# Mutating a minibinder against a Suillus RNase H domain protein

The target is an RNase H type-1 domain-containing protein from Suillus, possibly just one domain of it: MGYWYPSLNLGFQSSLPTRSPVNDIFFYEALCVGSAIHDAVTRLPHSGRLAVFTDSLNSMYMFNSLSGGPGFNRLLMDVVEVILAFEIDFRVFHISGDLNVVADYLSHWRAQDTIRVSPGLHILPFQPPRNALGVPQK

The starting design is a 67-residue minibinder: MSSAEERYRAARELYASGGERVFSEADARFGRENLARPRSHADFLAFLERLQATLTTPDRPLNPVPV

Computed backbone of the complex, before any changes:
Amino acid sequence: MGYWYPSLNLGFQSSLPTRSPVNDIFFYEALCVGSAIHDAVTRLPHSGRLAVFTDSLNSMYMFNSLSGGPGFNRLLMDVVEVILAFEIDFRVFHISGDLNVVADYLSHWRAQDTIRVSPGLHILPFQPPRNALGVPQK
Amino acid sequence: MSSAEERYRAARELYASGGERVFSEADARFGRENLARPRSHADFLAFLERLQATLTTPDRPLNPVPV
């Protein structure tokens, strides 16, 4: 999983969690979006706006409606609590995966490729929000 | 209903109704400047810079975050 701030030259990467409430690539894509939102409110000055860009169509639809299937509710409710507490508005946009080069390199731990295409990028690890990794309801 | 569930439902209704106008303008600008899609990563970065510069307000800056 990986996300980055082009304006700050700051990138983040994490391994996939060993346990998840949903065994689906979509959950990890959504978890990365949620992680980026949780992080953005801690480092950006006062209330602002987030334009999140993902290659996941399902993530775009889910976050823009704040409506998801079983196992996604904790992730979405945690995001809502964060955006309300920090007075943040956000919108998720879809892009082709072959345009999302830096985020893809970060998610695959390709540090040399990442620095080659974005010189001066400072790369840090992140941990996904633990509440979103709760047990799915049957 | 808990107050957390009430806040969640209220946020969901706001987002379902289209949210803030700045993002509707971002959607339109993304369509116009991307016609089908950006052709390269460099084109995408240039678009993000223009989007941020055009739509940021002094009280509520716009921050692009690729994921």

Every structure here is computed, and every statement about binding rests on a predicted score for the interface rather than a measurement.

1. What do R12N and L62T do together? Predicted binding is much weaker. In the binder's first helix, Arg12 lies against target Leu66 and Ser67, whereas the shorter Asn only grazes Ser65 and Leu66. On the binder's strand, Thr62 keeps leucine's contact with target Arg49 but loses Ala51. Binder Tyr8 also trades its hydrogen bond to the target's Leu66 backbone for one to Asn73. Both mutations shrink a contact, so either could be responsible.

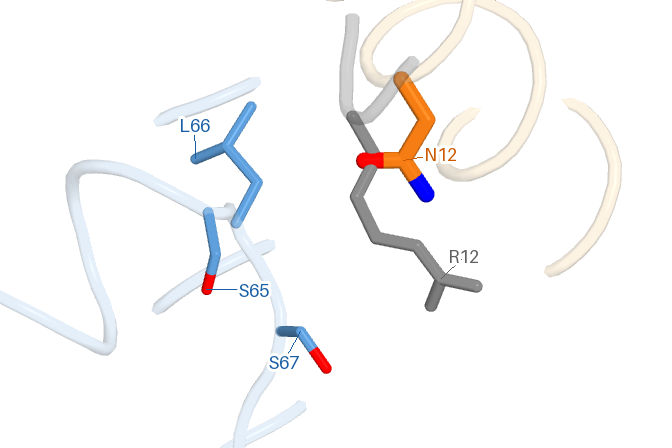
R12N beside target Ser65, Leu66 and Ser67, with the old side chain in gray, the new one in orange and the target's residues in blue. Only one of the repeated predictions is pictured each time, with dashes for its possible hydrogen bonds; only those that persist from model to model count as bonds in the text.

2. How does R60I fare? It comes out far behind in the prediction, and the binder cannot be placed reliably. Arg60, in the loop before the binder's strand, forms a salt bridge with target Asp89 and a backbone hydrogen bond to Arg49. Isoleucine removes the repulsion from Arg49 but also the salt bridge, which suggests that this charged patch prefers a long, polar side chain.

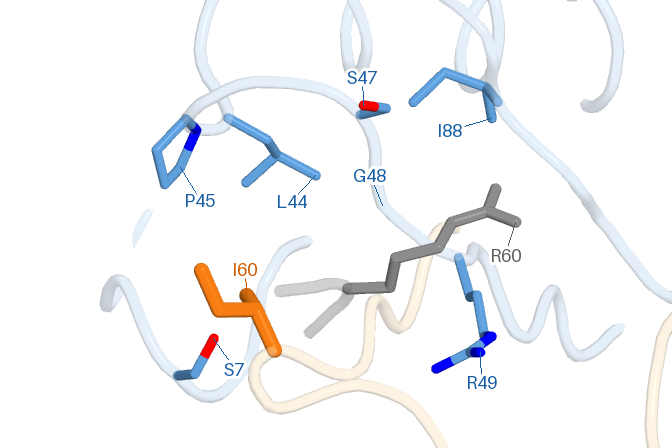
R60I laid onto the earlier design's pose, near target Ser47, Gly48 and Arg49.

3. What about R7S with D27L? Predicted affinity falls. Leu27, in the binder's second helix, finds contacts with target Ala51, Arg91 and Phe93 that aspartate largely lacked. But Ser7, in the first helix, cannot reproduce arginine's salt bridge to target Glu81 and only brushes Leu84. That lost charge pair is a plausible cause, though neither mutation is tested alone.

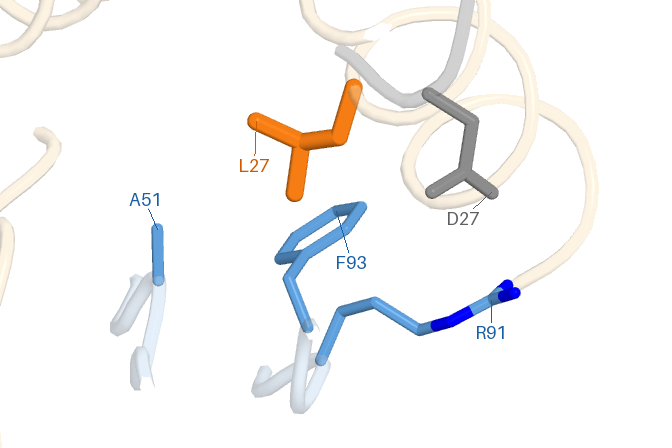
D27L with target Ala51, Arg91 and Phe93.

4. Does D59P change anything? It is predicted to be very harmful. This binder loop position hardly meets the target with either residue. Farther off, binder His41 loses its hydrogen bond to the target's Leu99 backbone, and Arg12 leaves target Ser67. Proline may constrain the loop awkwardly, but the local contacts don't explain the drop.

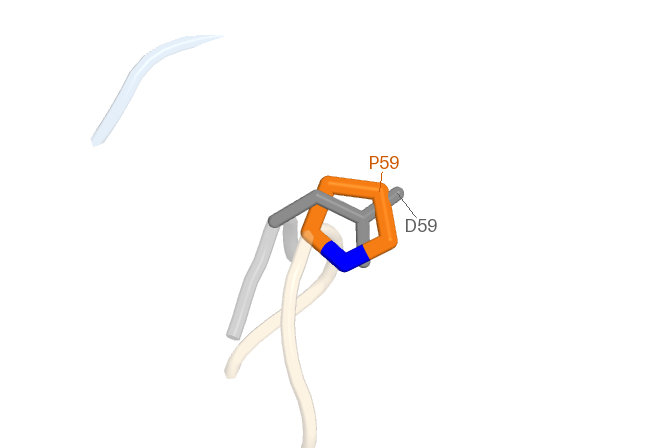
D59P, with no target residue close enough to be drawn.

5. What happens with R12S and V67Q? The candidate is far inferior by the score, with no dependable binding position. Serine shortens the side chain that reached target Leu66 and Ser67. Val67, the binder's last residue, normally nestles among target Tyr3, Cys32, Val33 and Val52, a mostly nonpolar pocket that probably suits glutamine poorly. The two effects cannot be separated.

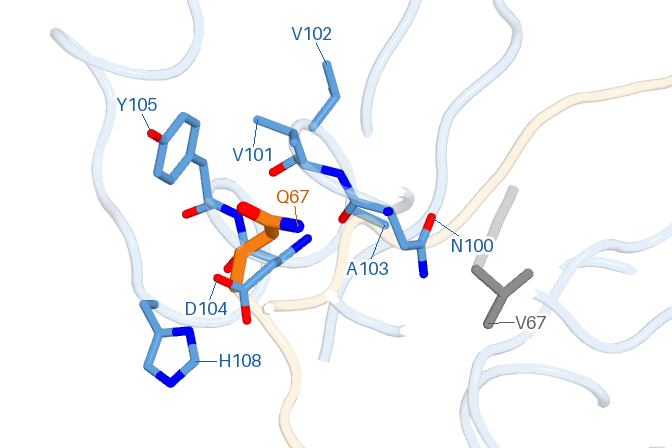
V67Q laid onto the earlier design's pose, near target Asn100, Val101, Ala103 and Asp104.

6. How does G18Y compare? Predicted binding is weaker. Gly18, in the loop after the binder's first helix, only skims target Arg91. Tyrosine adds contact with target Asp89, while binder Arg12 loses Ser67. Glycine allows backbone angles that other residues resist, so the loop may need that freedom more than an extra contact.

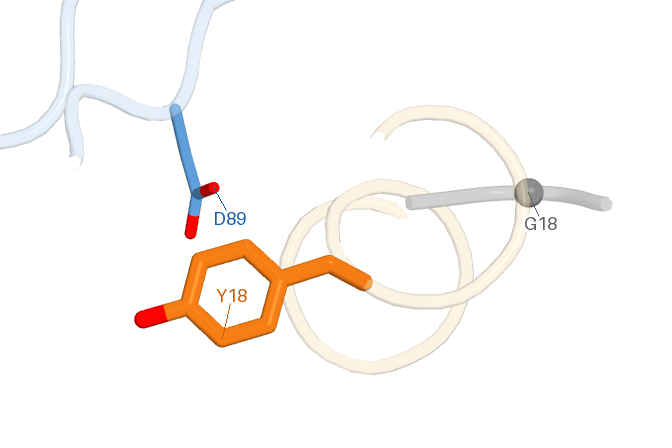
G18Y beside target Asp89, with the old binder laid onto the new pose.

7. What is the effect of P61E with V65Q? Predicted affinity falls steeply, and the modelled placement becomes uncertain. Binder Pro61 rests against target Gly48 and shares a backbone hydrogen bond with Arg49. Binder Val65 touches target Tyr3 and Tyr5 while its backbone pairs with Ala51 and Phe53. Losing proline's rigidity, or putting a polar group among those rings, could each unsettle the strand pairing.

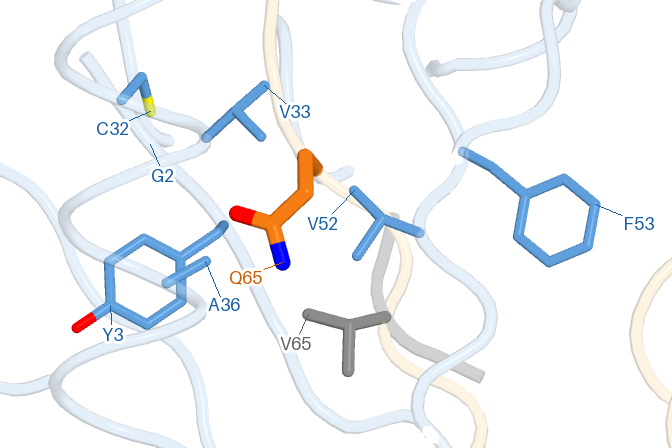
V65Q laid onto the earlier design's pose, near target Tyr3, Val52 and Phe53.

8. Does R37T make a difference? It is predicted to be harmless, scoring about level with the working design. Neither residue at this spot in the binder's second helix holds a lasting contact with the target, which probably explains the tolerance. The mutation is not carried forward.

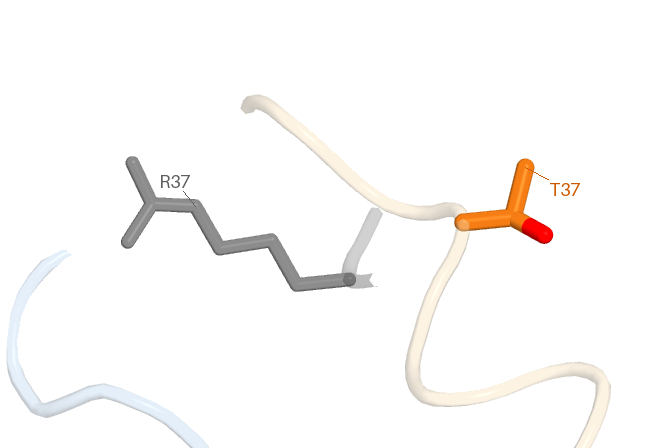
R37T with the old binder laid onto the new pose and no target residue near enough to draw.

9. How do F44V and F47V turn out? They finish far behind in the prediction, without a trustworthy model of the complex. Both phenylalanines project from the binder's third helix onto target Phe53, and Phe44 also reaches Ile95. Valine is hydrophobic too, but it is shorter and less comfortable in a helix, so the pair probably leaves this patch poorly covered.

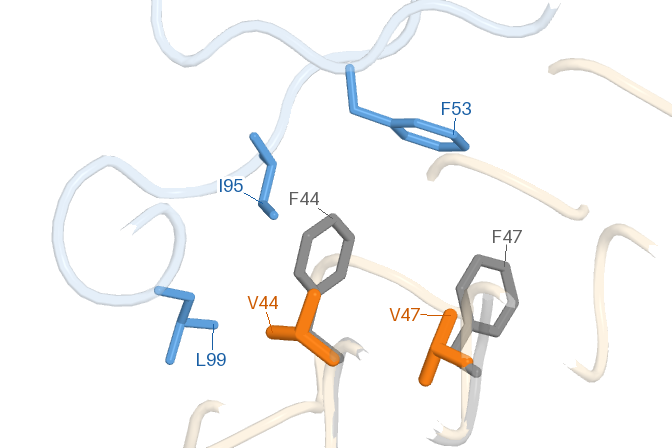
F44V and F47V with target Phe53, Ile95 and Leu99.

10. What does P64V do? Predicted binding is stronger, and this candidate becomes the working design. Pro64, in the binder's strand, makes only glancing contacts, whereas valine settles against target Phe53. Valine also favors strands and has the backbone NH that proline lacks, which may steady this segment. Elsewhere, binder Tyr15 gives up target Ile83 but gains a hydrogen bond to Asp89, and binder Arg21 forms a salt bridge with that same aspartate.

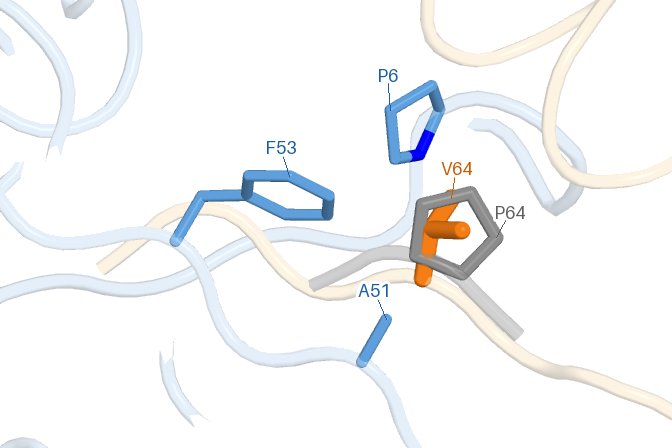
P64V with target Pro6, Ala51 and Phe53.

11. And N63D, one position along? It is inferior by the score. Asp63 keeps asparagine's contact with target Leu44 and its backbone pairing with Arg49 and Ala51, and it adds a hydrogen bond to target Ser7. However, binder Tyr15 and Arg21 both let go of Asp89, which pairs with binder Arg60 instead. That rearrangement, or the cost of a charge beside Leu44, may outweigh the new bond.

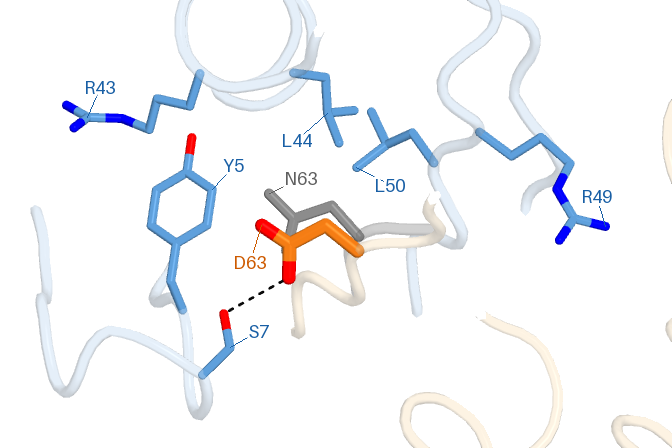
N63D among target Tyr5, Ser7, Arg43, Leu44, Arg49 and Leu50.

12. What comes of F23Y with V67F? The pair is predicted to be very harmful, leaving the binder's location in doubt. Phe23, in a binder loop, lies across target Arg49 to Ala51, Asp89 to Arg91, and Phe93. Tyrosine adds a hydroxyl to that close fit, while Phe67 asks valine's pocket to hold a whole ring. Crowding at either site could be the cause.

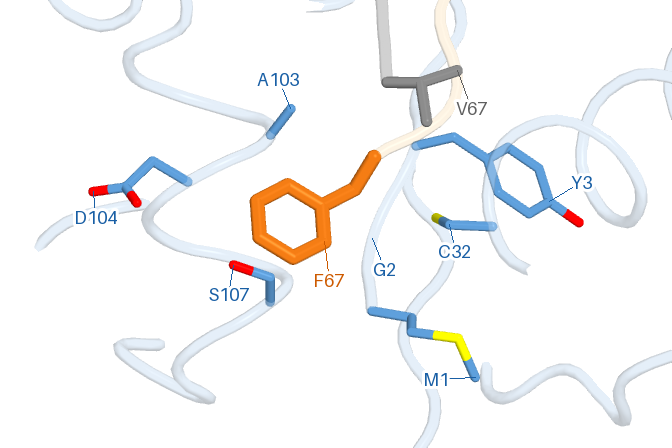
V67F laid onto the earlier design's pose, near target Tyr3, Cys32 and Ala103.

13. What does F23Y do alone? Predicted affinity again falls sharply, so this mutation is damaging even without V67F. Tyr23 hydrogen-bonds to the backbone of target Leu50 and Ala51, but loses phenylalanine's contacts with Arg49, Asp89, Phe90 and Phe93. Binder Tyr15 also loses its hydrogen bonds to Asp89 and Phe90. Satisfying the hydroxyl seems to pull the ring out of its seat.

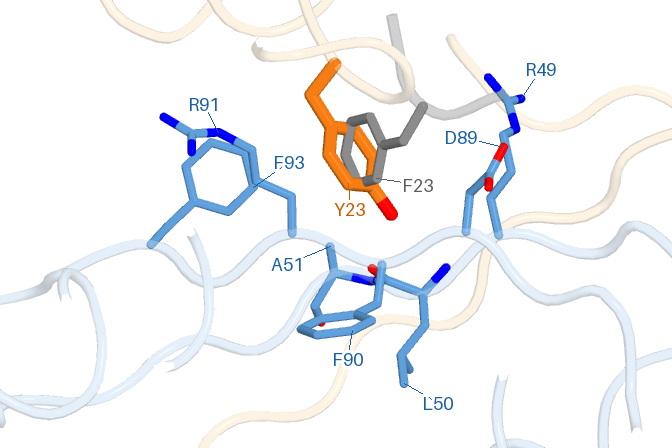
F23Y with target Leu50, Ala51, Phe90, Arg91 and Phe93, the old binder laid onto the new pose.

14. How do A11V and V65I perform? Predicted binding is far weaker. In the binder's first helix, Val11 extends alanine's contact with target Val80 to Leu66 and Leu84. On the strand, Ile65 keeps the same partners as valine. Yet binder Tyr15 and Phe23 lose hydrogen bonds to target Phe90 and Arg91, respectively. A larger side chain may shift the binder, but the local contacts don't show which.

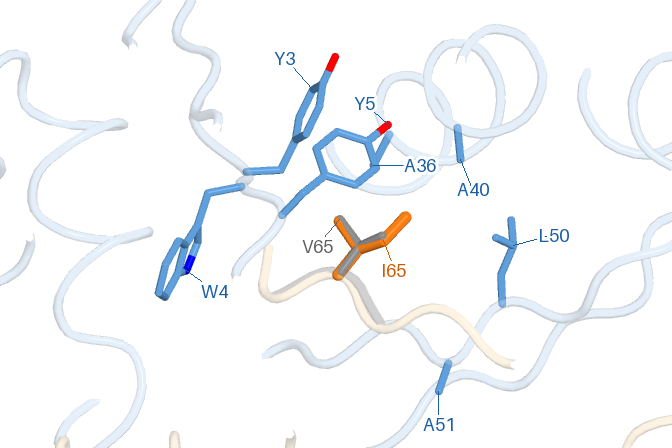
V65I with target Tyr3, Tyr5, Ala36, Ala40 and Leu50.

15. What about A4V with Y15W? This candidate trails badly in the prediction. Both mutations lie in the binder's first helix, where Val4 makes firmer contact with target Met77 and Glu81. Trp15 still touches target Asn64, Leu66 and Phe90, but loses tyrosine's hydrogen bonds to Asp89 and the Phe90 backbone. Binder Arg21 also releases Asp89. The missing hydroxyl is a likely culprit, though it is not isolated.

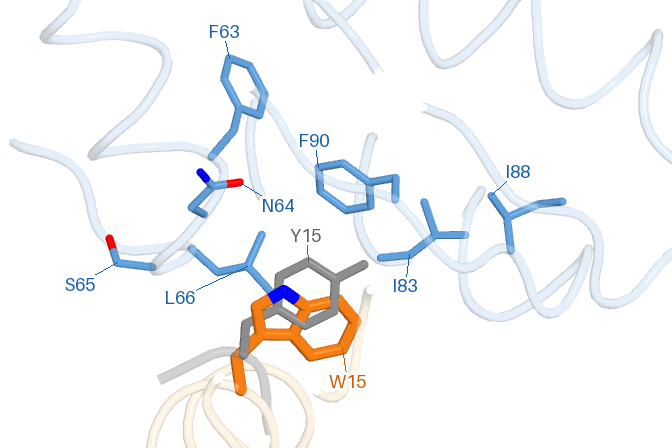
Y15W with target Asn64, Leu66, Ile83 and Phe90.

16. How does S40W affect the design? Predicted affinity drops a long way. In the loop before the binder's third helix, tryptophan only brushes target Leu99, just as serine did. Binder Tyr15 and Arg21 again lose target Asp89. Serine often caps the start of a helix, a role tryptophan would fill poorly, but the nearby contacts offer no explanation.

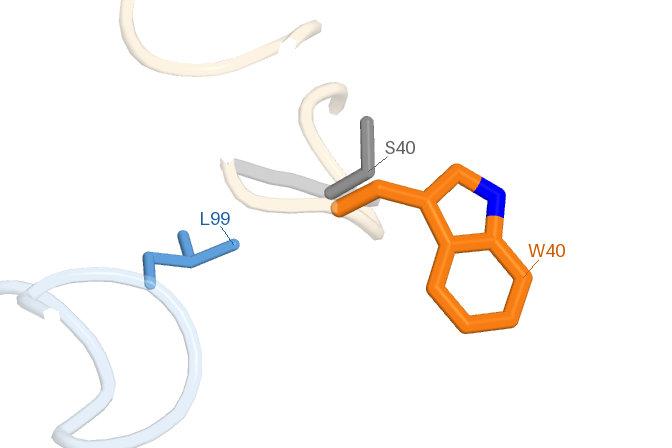
S40W beside target Leu99.

17. What do L45R and F47M bring? They are predicted to be strongly harmful. In the binder's third helix, Arg45 keeps leucine's contact with target Trp4 and adds hydrogen bonds to Asn9, Ser118 and the Pro6 backbone. Met47, though, loses phenylalanine's hold on target Phe53, and binder Tyr15 and Arg21 part from Asp89. As in candidate 9, losing the ring at 47 may matter, but both times it changes alongside another residue.

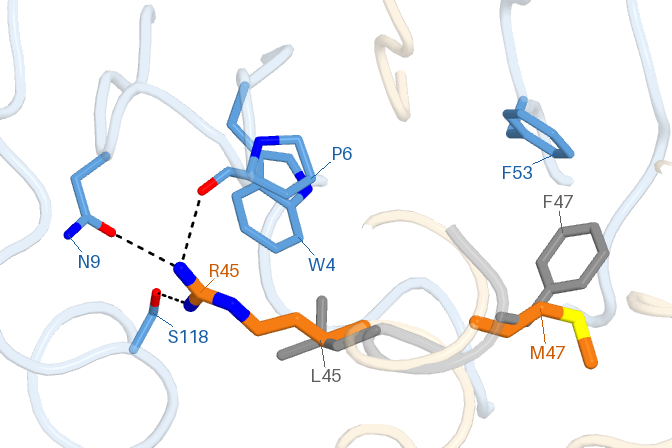
L45R and F47M with target Trp4, Pro6, Asn9, Phe53 and Ser118.

18. What happens when A11V is paired with P38V? The candidate comes out ahead in the prediction, and both mutations join the working design. Binder Val11 reaches beyond target Val80 to Leu66, Ile83 and Leu84, filling out a hydrophobic patch. Val38, in a binder loop, only skims target Ile95 and Leu99, while binder Phe44 gains Asn100. Val11 makes the more visible contribution, but the credit belongs to the pair. Its tolerance here points to V65I, or that combination, as the trouble in candidate 14.

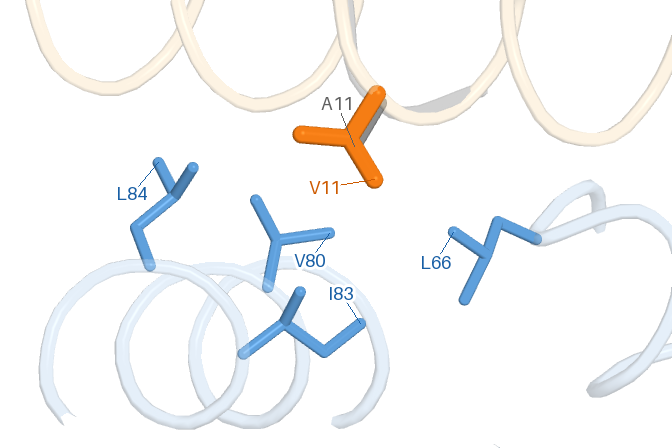
A11V with target Leu66, Val80, Ile83 and Leu84.

The best design overall carries A11V, P38V and P64V. It is far superior to the start by the score, and its interface is modelled with confidence: MSSAEERYRAVRELYASGGERVFSEADARFGRENLARVRSHADFLAFLERLQATLTTPDRPLNVVPV

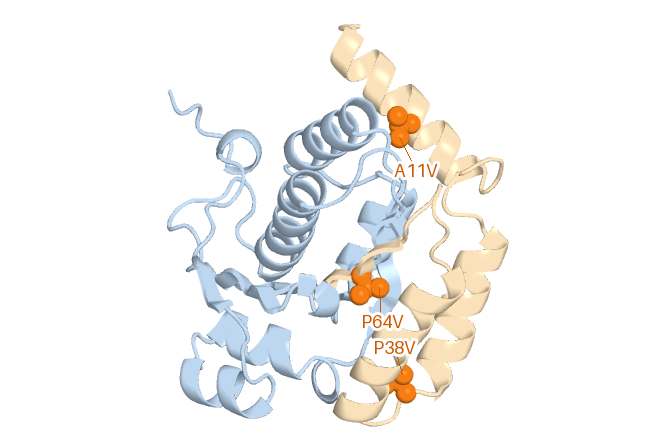
The whole final complex, with the target in pale blue, the binder in pale orange and side chains that differ from the start as orange spheres.

So what does this target want? The predictions favor a binder strand paired with the target's backbone from Arg49 to Phe53, carrying neutral Asn63 and compact valines at 64, 65 and 67, with Arg60 just ahead of it. Around target Phe53, they favor large hydrophobic side chains such as binder Phe44 and Phe47. Along the binder's first helix, Tyr8 and Val11 cover the nonpolar patch around target Leu66 and Val80, flanked by Arg7, which pairs with Glu81, and by the long side chain of Arg12. Near target Asp89, the predictions favor the hydroxyl of binder Tyr15, the positive charge of Arg21 and a plain phenyl ring at 23. Several of these preferences rest on paired mutations or on contacts alone, so they remain tentative.

The predictions argue against bulky residues at binder loop positions 18 and 40, proline at 59, and probably polar or larger replacements at 65 and 67. They also warn against judging a mutation by its new hydrogen bonds: F23Y and N63D each gain there, yet both disturb the contacts around target Asp89 and weaken predicted binding.